# Exploring a minibinder for a protein-disulfide reductase

The target is a protein-disulfide reductase from Panagrolaimidae, or possibly one domain of it.

Target sequence: MASLFTDIPLKRNGGGAATAEDLKGKMVALYFSAHWCPPCREFTPKLKKFYEEAVNAGLEIVFISWDNTAKDQEAYLNKAHGNWLYIPHGDAGIEKLNKKYNMRGVPWLVLLNNDGSKAINDVVDDVEDLTVKDALKKWADKVV

Starting minibinder: MSEEEAREMERIWREFKRSSREIERLLEEGRDEEALRKLREFAREFEEVKREIIEEFSGNPRIAELFLGGIRELFERVSRRYLRVVRRRRR

Computed backbone of the complex, before any changes:
Amino acid sequence: MASLFTDIPLKRNGGGAATAEDLKGKMVALYFSAHWCPPCREFTPKLKKFYEEAVNAGLEIVFISWDNTAKDQEAYLNKAHGNWLYIPHGDAGIEKLNKKYNMRGVPWLVLLNNDGSKAINDVVDDVEDLTVKDALKKWADKVV
Amino acid sequence: MSEEEAREMERIWREFKRSSREIERLLEEGRDEEALRKLREFAREFEEVKREIIEEFSGNPRIAELFLGGIRELFERVSRRYLRVVRRRRR
């Protein structure tokens, strides 16, 4: 996990500690999203509600923004996102991760195991359709 | 993105979202053949709108690509739900 973010800065929405070490021991979901996108605006509140329970069970989220400007990213974070991590707008890591996971649209949610060696691409439906408990169990069974 | 482009994107999304909810409602009511007809209509309308979206958002083709991807994922999600429901009803 730390190697995936070696040269990629992380910040926490709402403040607080944000380093690659914060991901150690956790499952990580890469959330590709943008405020200009109507389906993203519908999904983000659902993901926030999901995260409020899932964070206590060892899930972390990293928001990867396709917003047009840093101001748009900031407004979206403030308006709709949970207190998860994000990559600052304009960082090269955004394009790097997009290419690595071949994201084809937004919203897009990639679930990574603890060391980032396995991925479930894409788990948006699981967040919408399953309880937090059932989703986490399903994901752990697939990436362990 | 302009206000006009944003309003058109909202209108298109709302239309496809409404279609998807109607398909799910028909499935819940056991009206599987009607749900399939609506699913096929969704697919035809999506193919028609692709050219419209590409033209409307020609100034930012990346936004067009990502938004079309979102509609495609909605279609695929609803299609999977249809198949899951129909298979569960067959023994």

All structures here are models, and every effect on binding is an estimate untested by experiment.

## Step 1

Is complex formation predicted to be favoured or disfavoured by mutating the binder's Glu3 to Pro and Glu73 to Phe? Favoured, and this becomes the reference.

Glu73, on helix 3, lies against the target's Trp108 but close to its negatively charged Asp122. Phenylalanine keeps the Trp108 contact, adds Gly105 and removes that likely repulsion. The gain comes despite binder Lys17 losing its salt bridge to target Glu42. Position 3 makes no lasting contact, though its contribution cannot be separated.

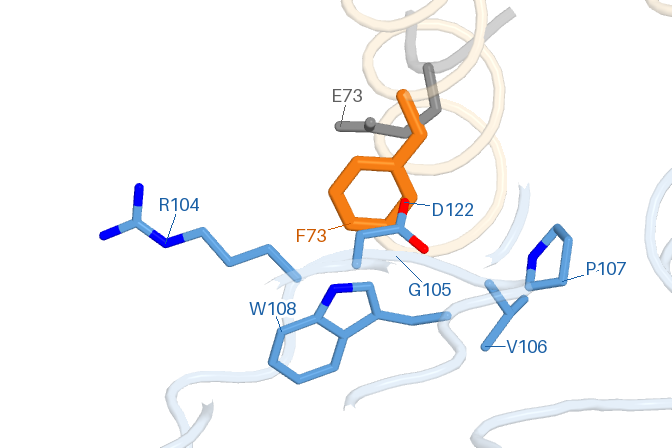
Glu73 to Phe near the target's Gly105, Trp108 and Asp122, with the old side chain gray, the new one orange and target residues blue. Dashes in these pictures mark polar contacts in a single prediction; only those that persist from model to model count as bonds in the text.

## Step 2

If the binder carried Phe67 to Met, Phe73 to Arg, Arg77 to Glu and Arg81 to Lys, would its predicted binding get stronger? No, it would weaken sharply, with no reliable placement on the target.

In the reference, Arg77 pairs with the target's Asp122 and Asp125, and Arg81 with Asp129. Glutamate at 77 would face acids with an acid, a plausible cause, although the other mutations may contribute.

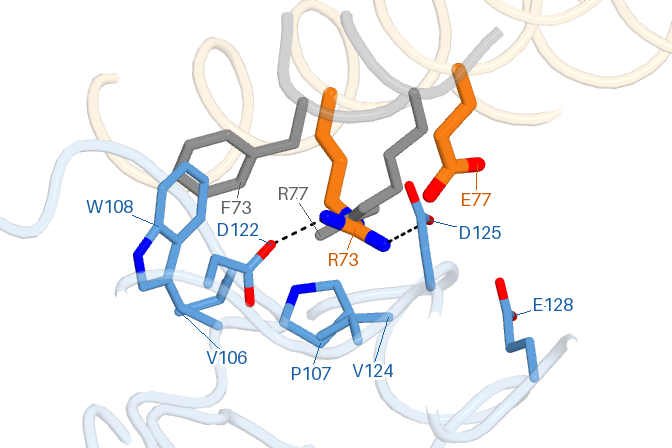
Phe73 to Arg and Arg77 to Glu, with the target's Trp108, Asp122 and Asp125.

## Step 3

Are Leu66 to Gln and Arg81 to Met together predicted to be beneficial, detrimental or neutral? Strongly detrimental.

The binder's Leu66 nestles among the target's Trp36, Trp66, Met103 and Gly105, while its backbone hydrogen-bonds to Val106. Glutamine adds hydrogen bonds to the target backbone but loses Met103, and a polar amide probably suits this greasy pocket poorly. Met81 also gives up the salt bridge to target Asp129.

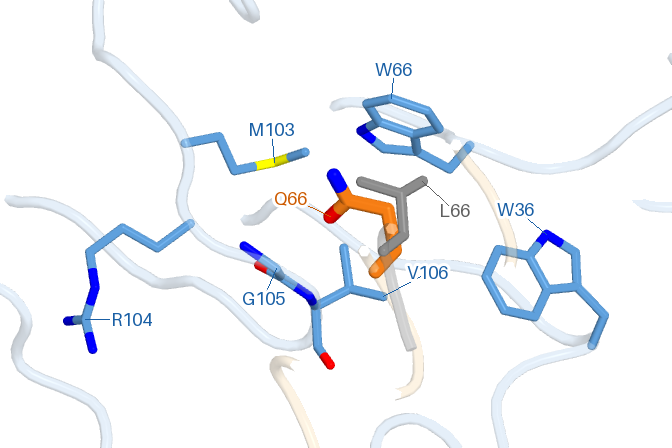
Leu66 to Gln among the target's Trp36, Trp66, Met103, Gly105 and Val106.

## Step 4

Do Trp13 to Arg and Arg72 to Leu make a stronger binder, a weaker one or no change in the model? A much weaker one, without a dependable bound structure.

Trp13, on helix 1, covers the target's Pro38 and Pro39 and hydrogen-bonds to Glu42. Arginine might pair with that acid, but offers the prolines no broad aromatic face. Arg72 only grazes target Arg104, so position 13 is the likelier cause.

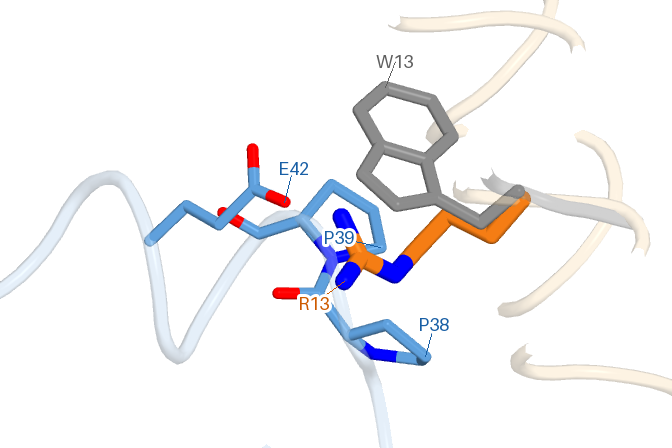
Trp13 to Arg, overlaid on the earlier pose, beside the target's Pro38, Pro39 and Glu42.

## Step 5

Do Leu66 to Met and Arg77 to Glu favour or disfavour the modelled complex? They disfavour it heavily.

Methionine stays hydrophobic and picks up the target's Arg104 and Val106, but loses Trp36 and Met103, suggesting that shape matters here. Meanwhile, Glu77 forfeits the salt bridges to target Asp122 and Asp125 and sits near the like charges of Glu128 and Asp129. Either mutation could be costly.

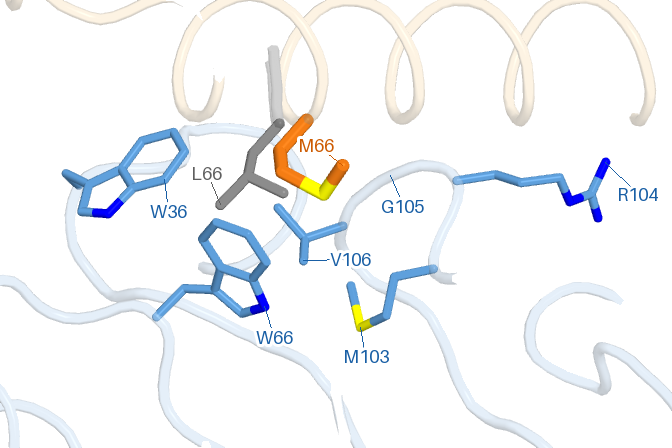
Leu66 to Met, with the target's Trp36, Trp66, Met103 and Arg104.

## Step 6

With Met9 to Val and Trp13 to Arg, would binding be expected to strengthen? No, it would fall steeply, and the complex cannot be modelled with confidence.

Met9 rests on the target's Trp36 and Pro38, which the shorter valine may not reach. Arg13 now appears in two failed variants with different partners, strengthening the suspicion that the target's prolines need the tryptophan.

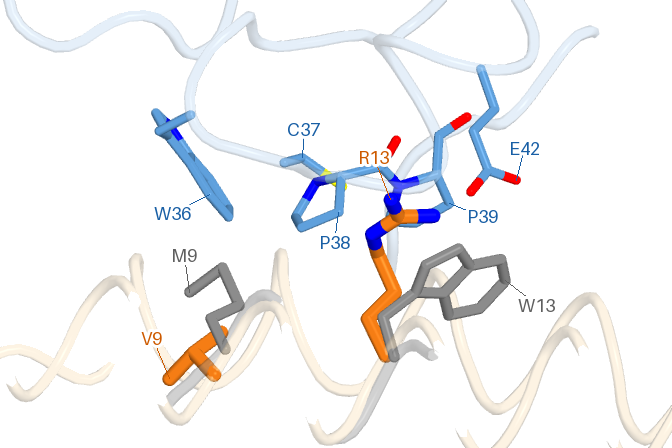
Trp13 to Arg and Met9 to Val, superimposed on the earlier pose, near the target's Trp36, Pro38, Pro39 and Glu42.

## Step 7

Is the predicted effect of Arg62 to Leu, Leu66 to Val, Gly69 to Val and Phe73 to Tyr beneficial, detrimental or neutral? Severely detrimental, leaving the binding mode uncertain.

Arg62 lies on the target's Trp66 and pairs with Glu95, a salt bridge leucine cannot make. Valine may underfill the pocket at binder position 66, yet crowd target Arg104 and Gly105 at position 69. The subtler tyrosine mutation cannot be judged in this company.

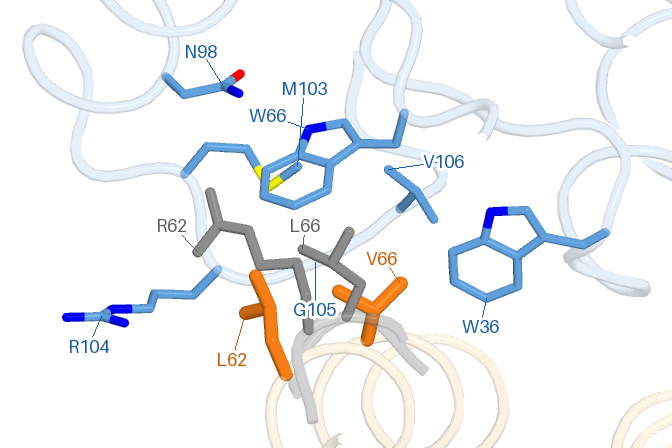
Leu66 to Val and Arg62 to Leu, with the target's Trp36, Trp66 and Met103.

## Step 8

Where do the predictions put Glu10 to Asp with Phe75 to His: stronger binder, weaker binder or no change? Stronger binder, and the reference now includes both.

Asp10 keeps the salt bridge to the target's Arg41 while giving up glutamate's contact with Pro38. Neither residue at 75 touches the target consistently. The shorter acid evidently reaches its partner, but the contacts do not explain the gain.

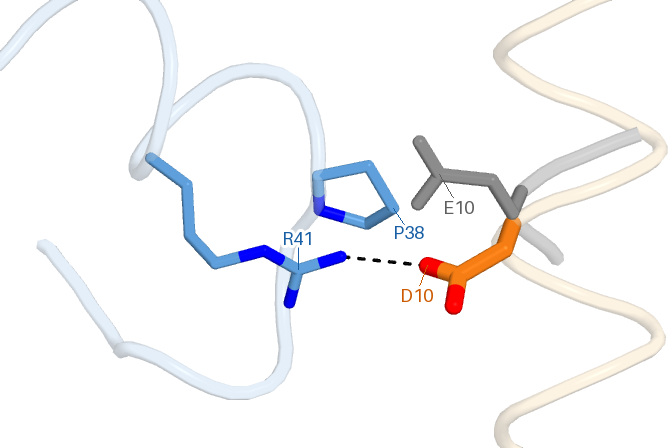
Glu10 to Asp beside the target's Pro38 and Arg41.

## Step 9

Is the computed association favoured or disfavoured by Ile63 to Leu, Leu66 to Lys, Arg77 to Gln and Arg80 to Leu? Greatly disfavoured, and no convincing complex emerges.

Lys66 would bring a charge into the target's tryptophan-lined pocket, right beside the altered contact between binder position 63 and target Trp36. Replacing the arginines also removes their salt bridges to the target's Asp125 and, for Arg77, Glu128. Both regions probably suffer.

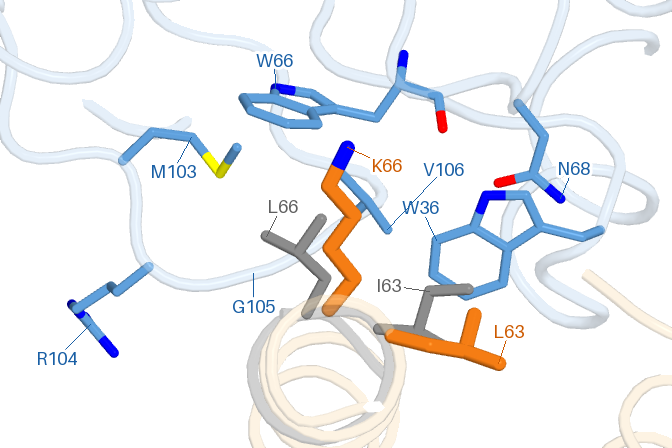
Leu66 to Lys and Ile63 to Leu, placed on the earlier pose, with the target's Trp36, Trp66 and Met103.

## Step 10

Would Met9 to Ile and Arg62 to Pro tighten predicted binding? No, they would weaken it.

Isoleucine preserves methionine's contacts with the target's Trp36 and Pro38. Proline, however, loses arginine's contact with target Trp66 and, lacking a backbone NH, may disturb helix 3. That makes position 62 the more plausible source of the loss.

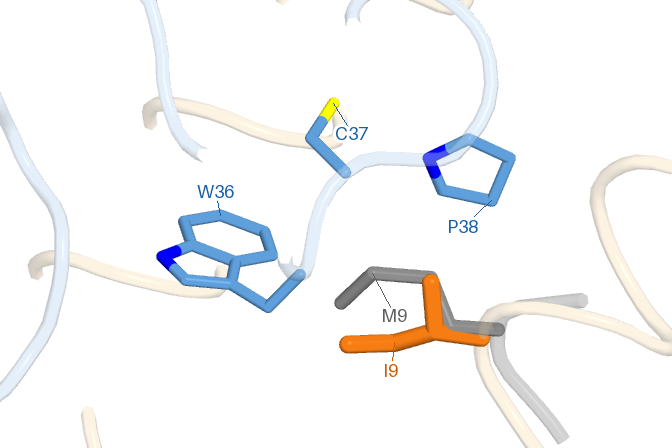
Met9 to Ile next to the target's Trp36, Cys37 and Pro38.

## Step 11

Should we expect Leu66 to Phe, Phe67 to Lys, Gly69 to Lys and Gly70 to Asp to be beneficial, detrimental or neutral? Highly detrimental in the model, which finds no trustworthy fit.

Phenylalanine may be too bulky for leucine's pocket, and Lys67 replaces a ring lying on the target's Pro38 and Pro39 with a charge. The glycines skim the target loop from Arg104 to Val106, where larger side chains could hold the helix away.

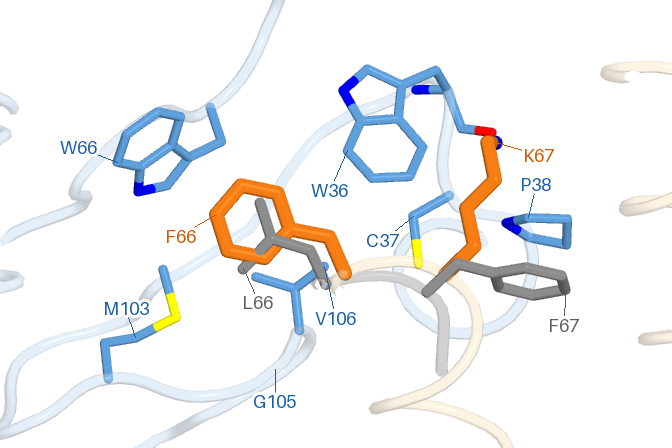
Leu66 to Phe and Phe67 to Lys, overlaid on the earlier pose, near the target's Trp36, Pro38, Trp66 and Met103.

## Step 12

Do Asp10 to Ser, Arg62 to Lys, Leu66 to Tyr and Arg81 to Met yield a stronger, weaker or unchanged binder by prediction? A far weaker one, whose position on the target is unresolved.

Ser10 and Met81 cannot form the salt bridges to the target's Arg41 and Asp129. Lys62 keeps its charge but lacks arginine's flat group against target Trp66, while Tyr66 brings bulk and a hydroxyl to the pocket. The cost may well be shared.

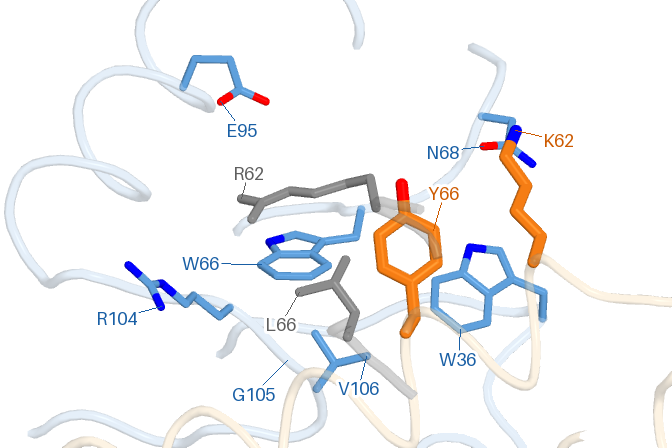
Leu66 to Tyr and Arg62 to Lys, with the target's Trp36, Trp66 and Glu95.

## Step 13

Do Glu65 to Gln, Leu66 to Val, Phe67 to Trp and Arg77 to Glu favour or disfavour predicted complex formation? They disfavour it markedly, and no credible arrangement is found.

Glu65 only brushes the target's Arg104. More suspect are Val66 and Glu77, both seen in earlier losses: one shortens the pocket side chain, and the other reverses a charge facing target Asp125 and Glu128. Trp67 might also crowd the target's prolines.

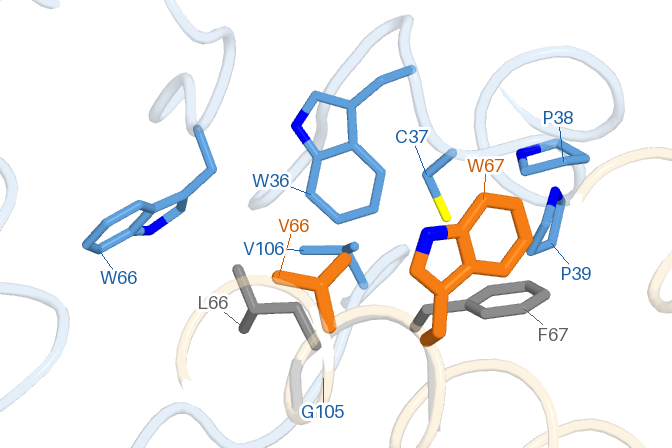
Leu66 to Val and Phe67 to Trp, set on the earlier pose, beside the target's Trp36, Pro38, Pro39 and Trp66.

## Step 14

If the binder carried Arg21 to Glu, Asn60 to Glu, Phe73 to Ala and Val78 to Leu, would modelled binding get stronger? Yes, and this becomes the reference.

Only position 73 steadily touches the target. Alanine retains target Trp108 while releasing Gly105 and Pro107, so a large ring is unnecessary. Nearby, binder Glu76 gains a salt bridge to target Arg104, and binder Arg77 hydrogen-bonds to the Pro107 backbone while losing its bridges to Asp125 and Glu128. The smaller residue may let helix 3 settle differently, though the other mutations could also help.

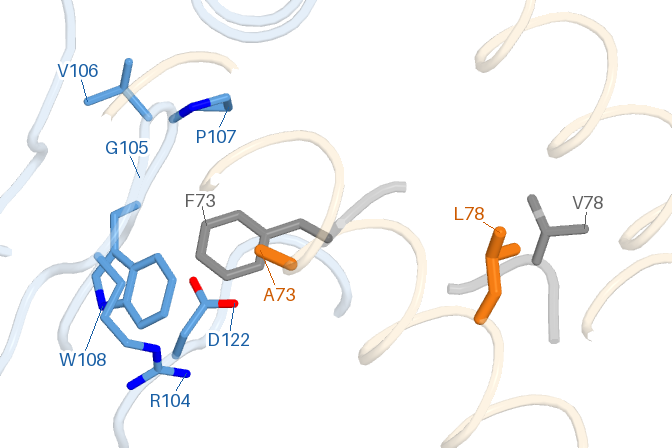
Phe73 to Ala with the target's Gly105, Pro107 and Trp108, shown together with Val78 to Leu.

## Step 15

Are Glu34 to Asp and Ile63 to His beneficial, detrimental or neutral for predicted binding? Detrimental.

Position 34, on helix 2, has no persistent target contact. Histidine keeps isoleucine's contact with the target's Trp36 and adds hydrogen bonds to Trp36 and Asn68. These may not repay the cost of taking a polar ring out of water.

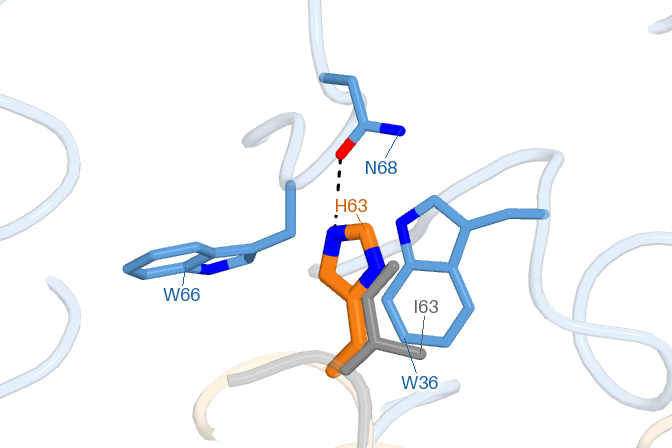
Ile63 to His among the target's Trp36, Trp66 and Asn68.

## Step 16

Do Asp10 to Glu, Ile54 to Leu, Ile63 to His and Ile71 to Val give a stronger binder, a weaker one or no change, as computed? A weaker one.

Glu10 regains the target's Pro38 and keeps the bridge to Arg41, while positions 54 and 71 make no regular contact. His63 again touches target Trp36 and hydrogen-bonds to Asn68. Once more, added contacts bring no advantage.

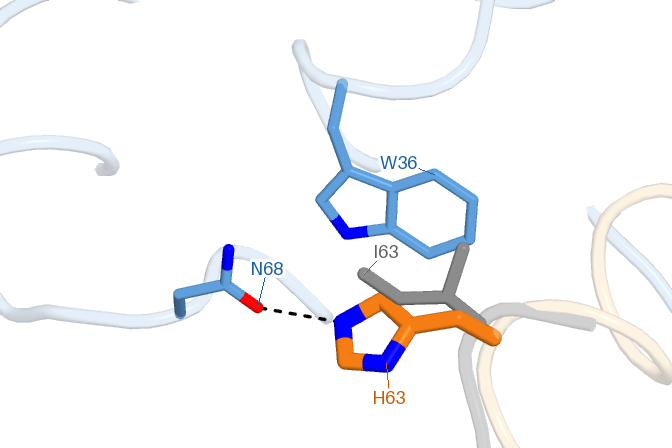
Ile63 to His beside the target's Trp36 and Asn68.

## Step 17

Is the modelled complex favoured or disfavoured by Val49 to Thr and Ile63 to His? Disfavoured, so the reference stays.

Position 49 does not engage the target, and His63 repeats its contacts with target Trp36 and Asn68. Histidine is never tested alone, but three losses with different partners suggest that this site prefers the hydrophobic isoleucine.

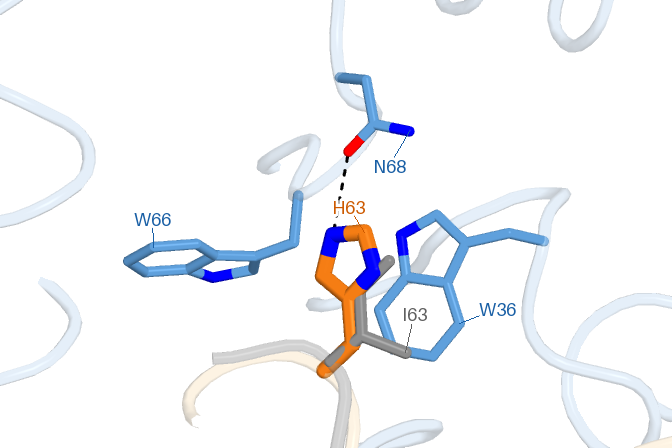
Ile63 to His, with the target's Trp36, Trp66 and Asn68.

## What this target wants

The best design comes from step 14 and carries Glu3 to Pro, Glu10 to Asp, Arg21 to Glu, Asn60 to Glu, Glu73 to Ala, Phe75 to His and Val78 to Leu. Its interface is confidently modelled, and it is predicted to bind far better than the start.

Final minibinder: MSPEEAREMDRIWREFKRSSEEIERLLEEGRDEEALRKLREFAREFEEVKREIIEEFSGEPRIAELFLGGIRALHERLSRRYLRVVRRRRR

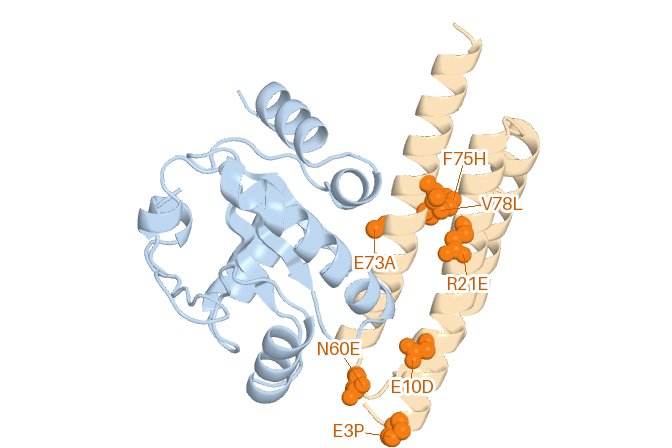
The final complex, with the target pale blue, the binder pale orange and side chains that differ from the start as orange spheres.

The predictions favour a closely fitted hydrophobic centre: binder Leu66 among the target's Trp36, Trp66 and Met103, Ile63 and Met9 against Trp36, and Trp13 across Pro38 and Pro39. Every variant replacing Leu66 or Trp13 fares far worse, although each also carries other mutations. At binder position 73, facing target Trp108, they favour a nonpolar residue, and alanine suffices.

Around that centre, they favour complementary charges: binder Asp10 and Glu76 opposite the target's Arg41 and Arg104, and binder Lys17, Arg62, Arg77 and Arg80 opposite its Glu42, Glu95, Asp122 and Asp125.

They argue, with the same caution about combined mutations, against acids facing the target's acidic patch, proline at binder position 62, bulk at Gly69 and Gly70, and polar replacements at 63 or 66, even ones that add hydrogen bonds.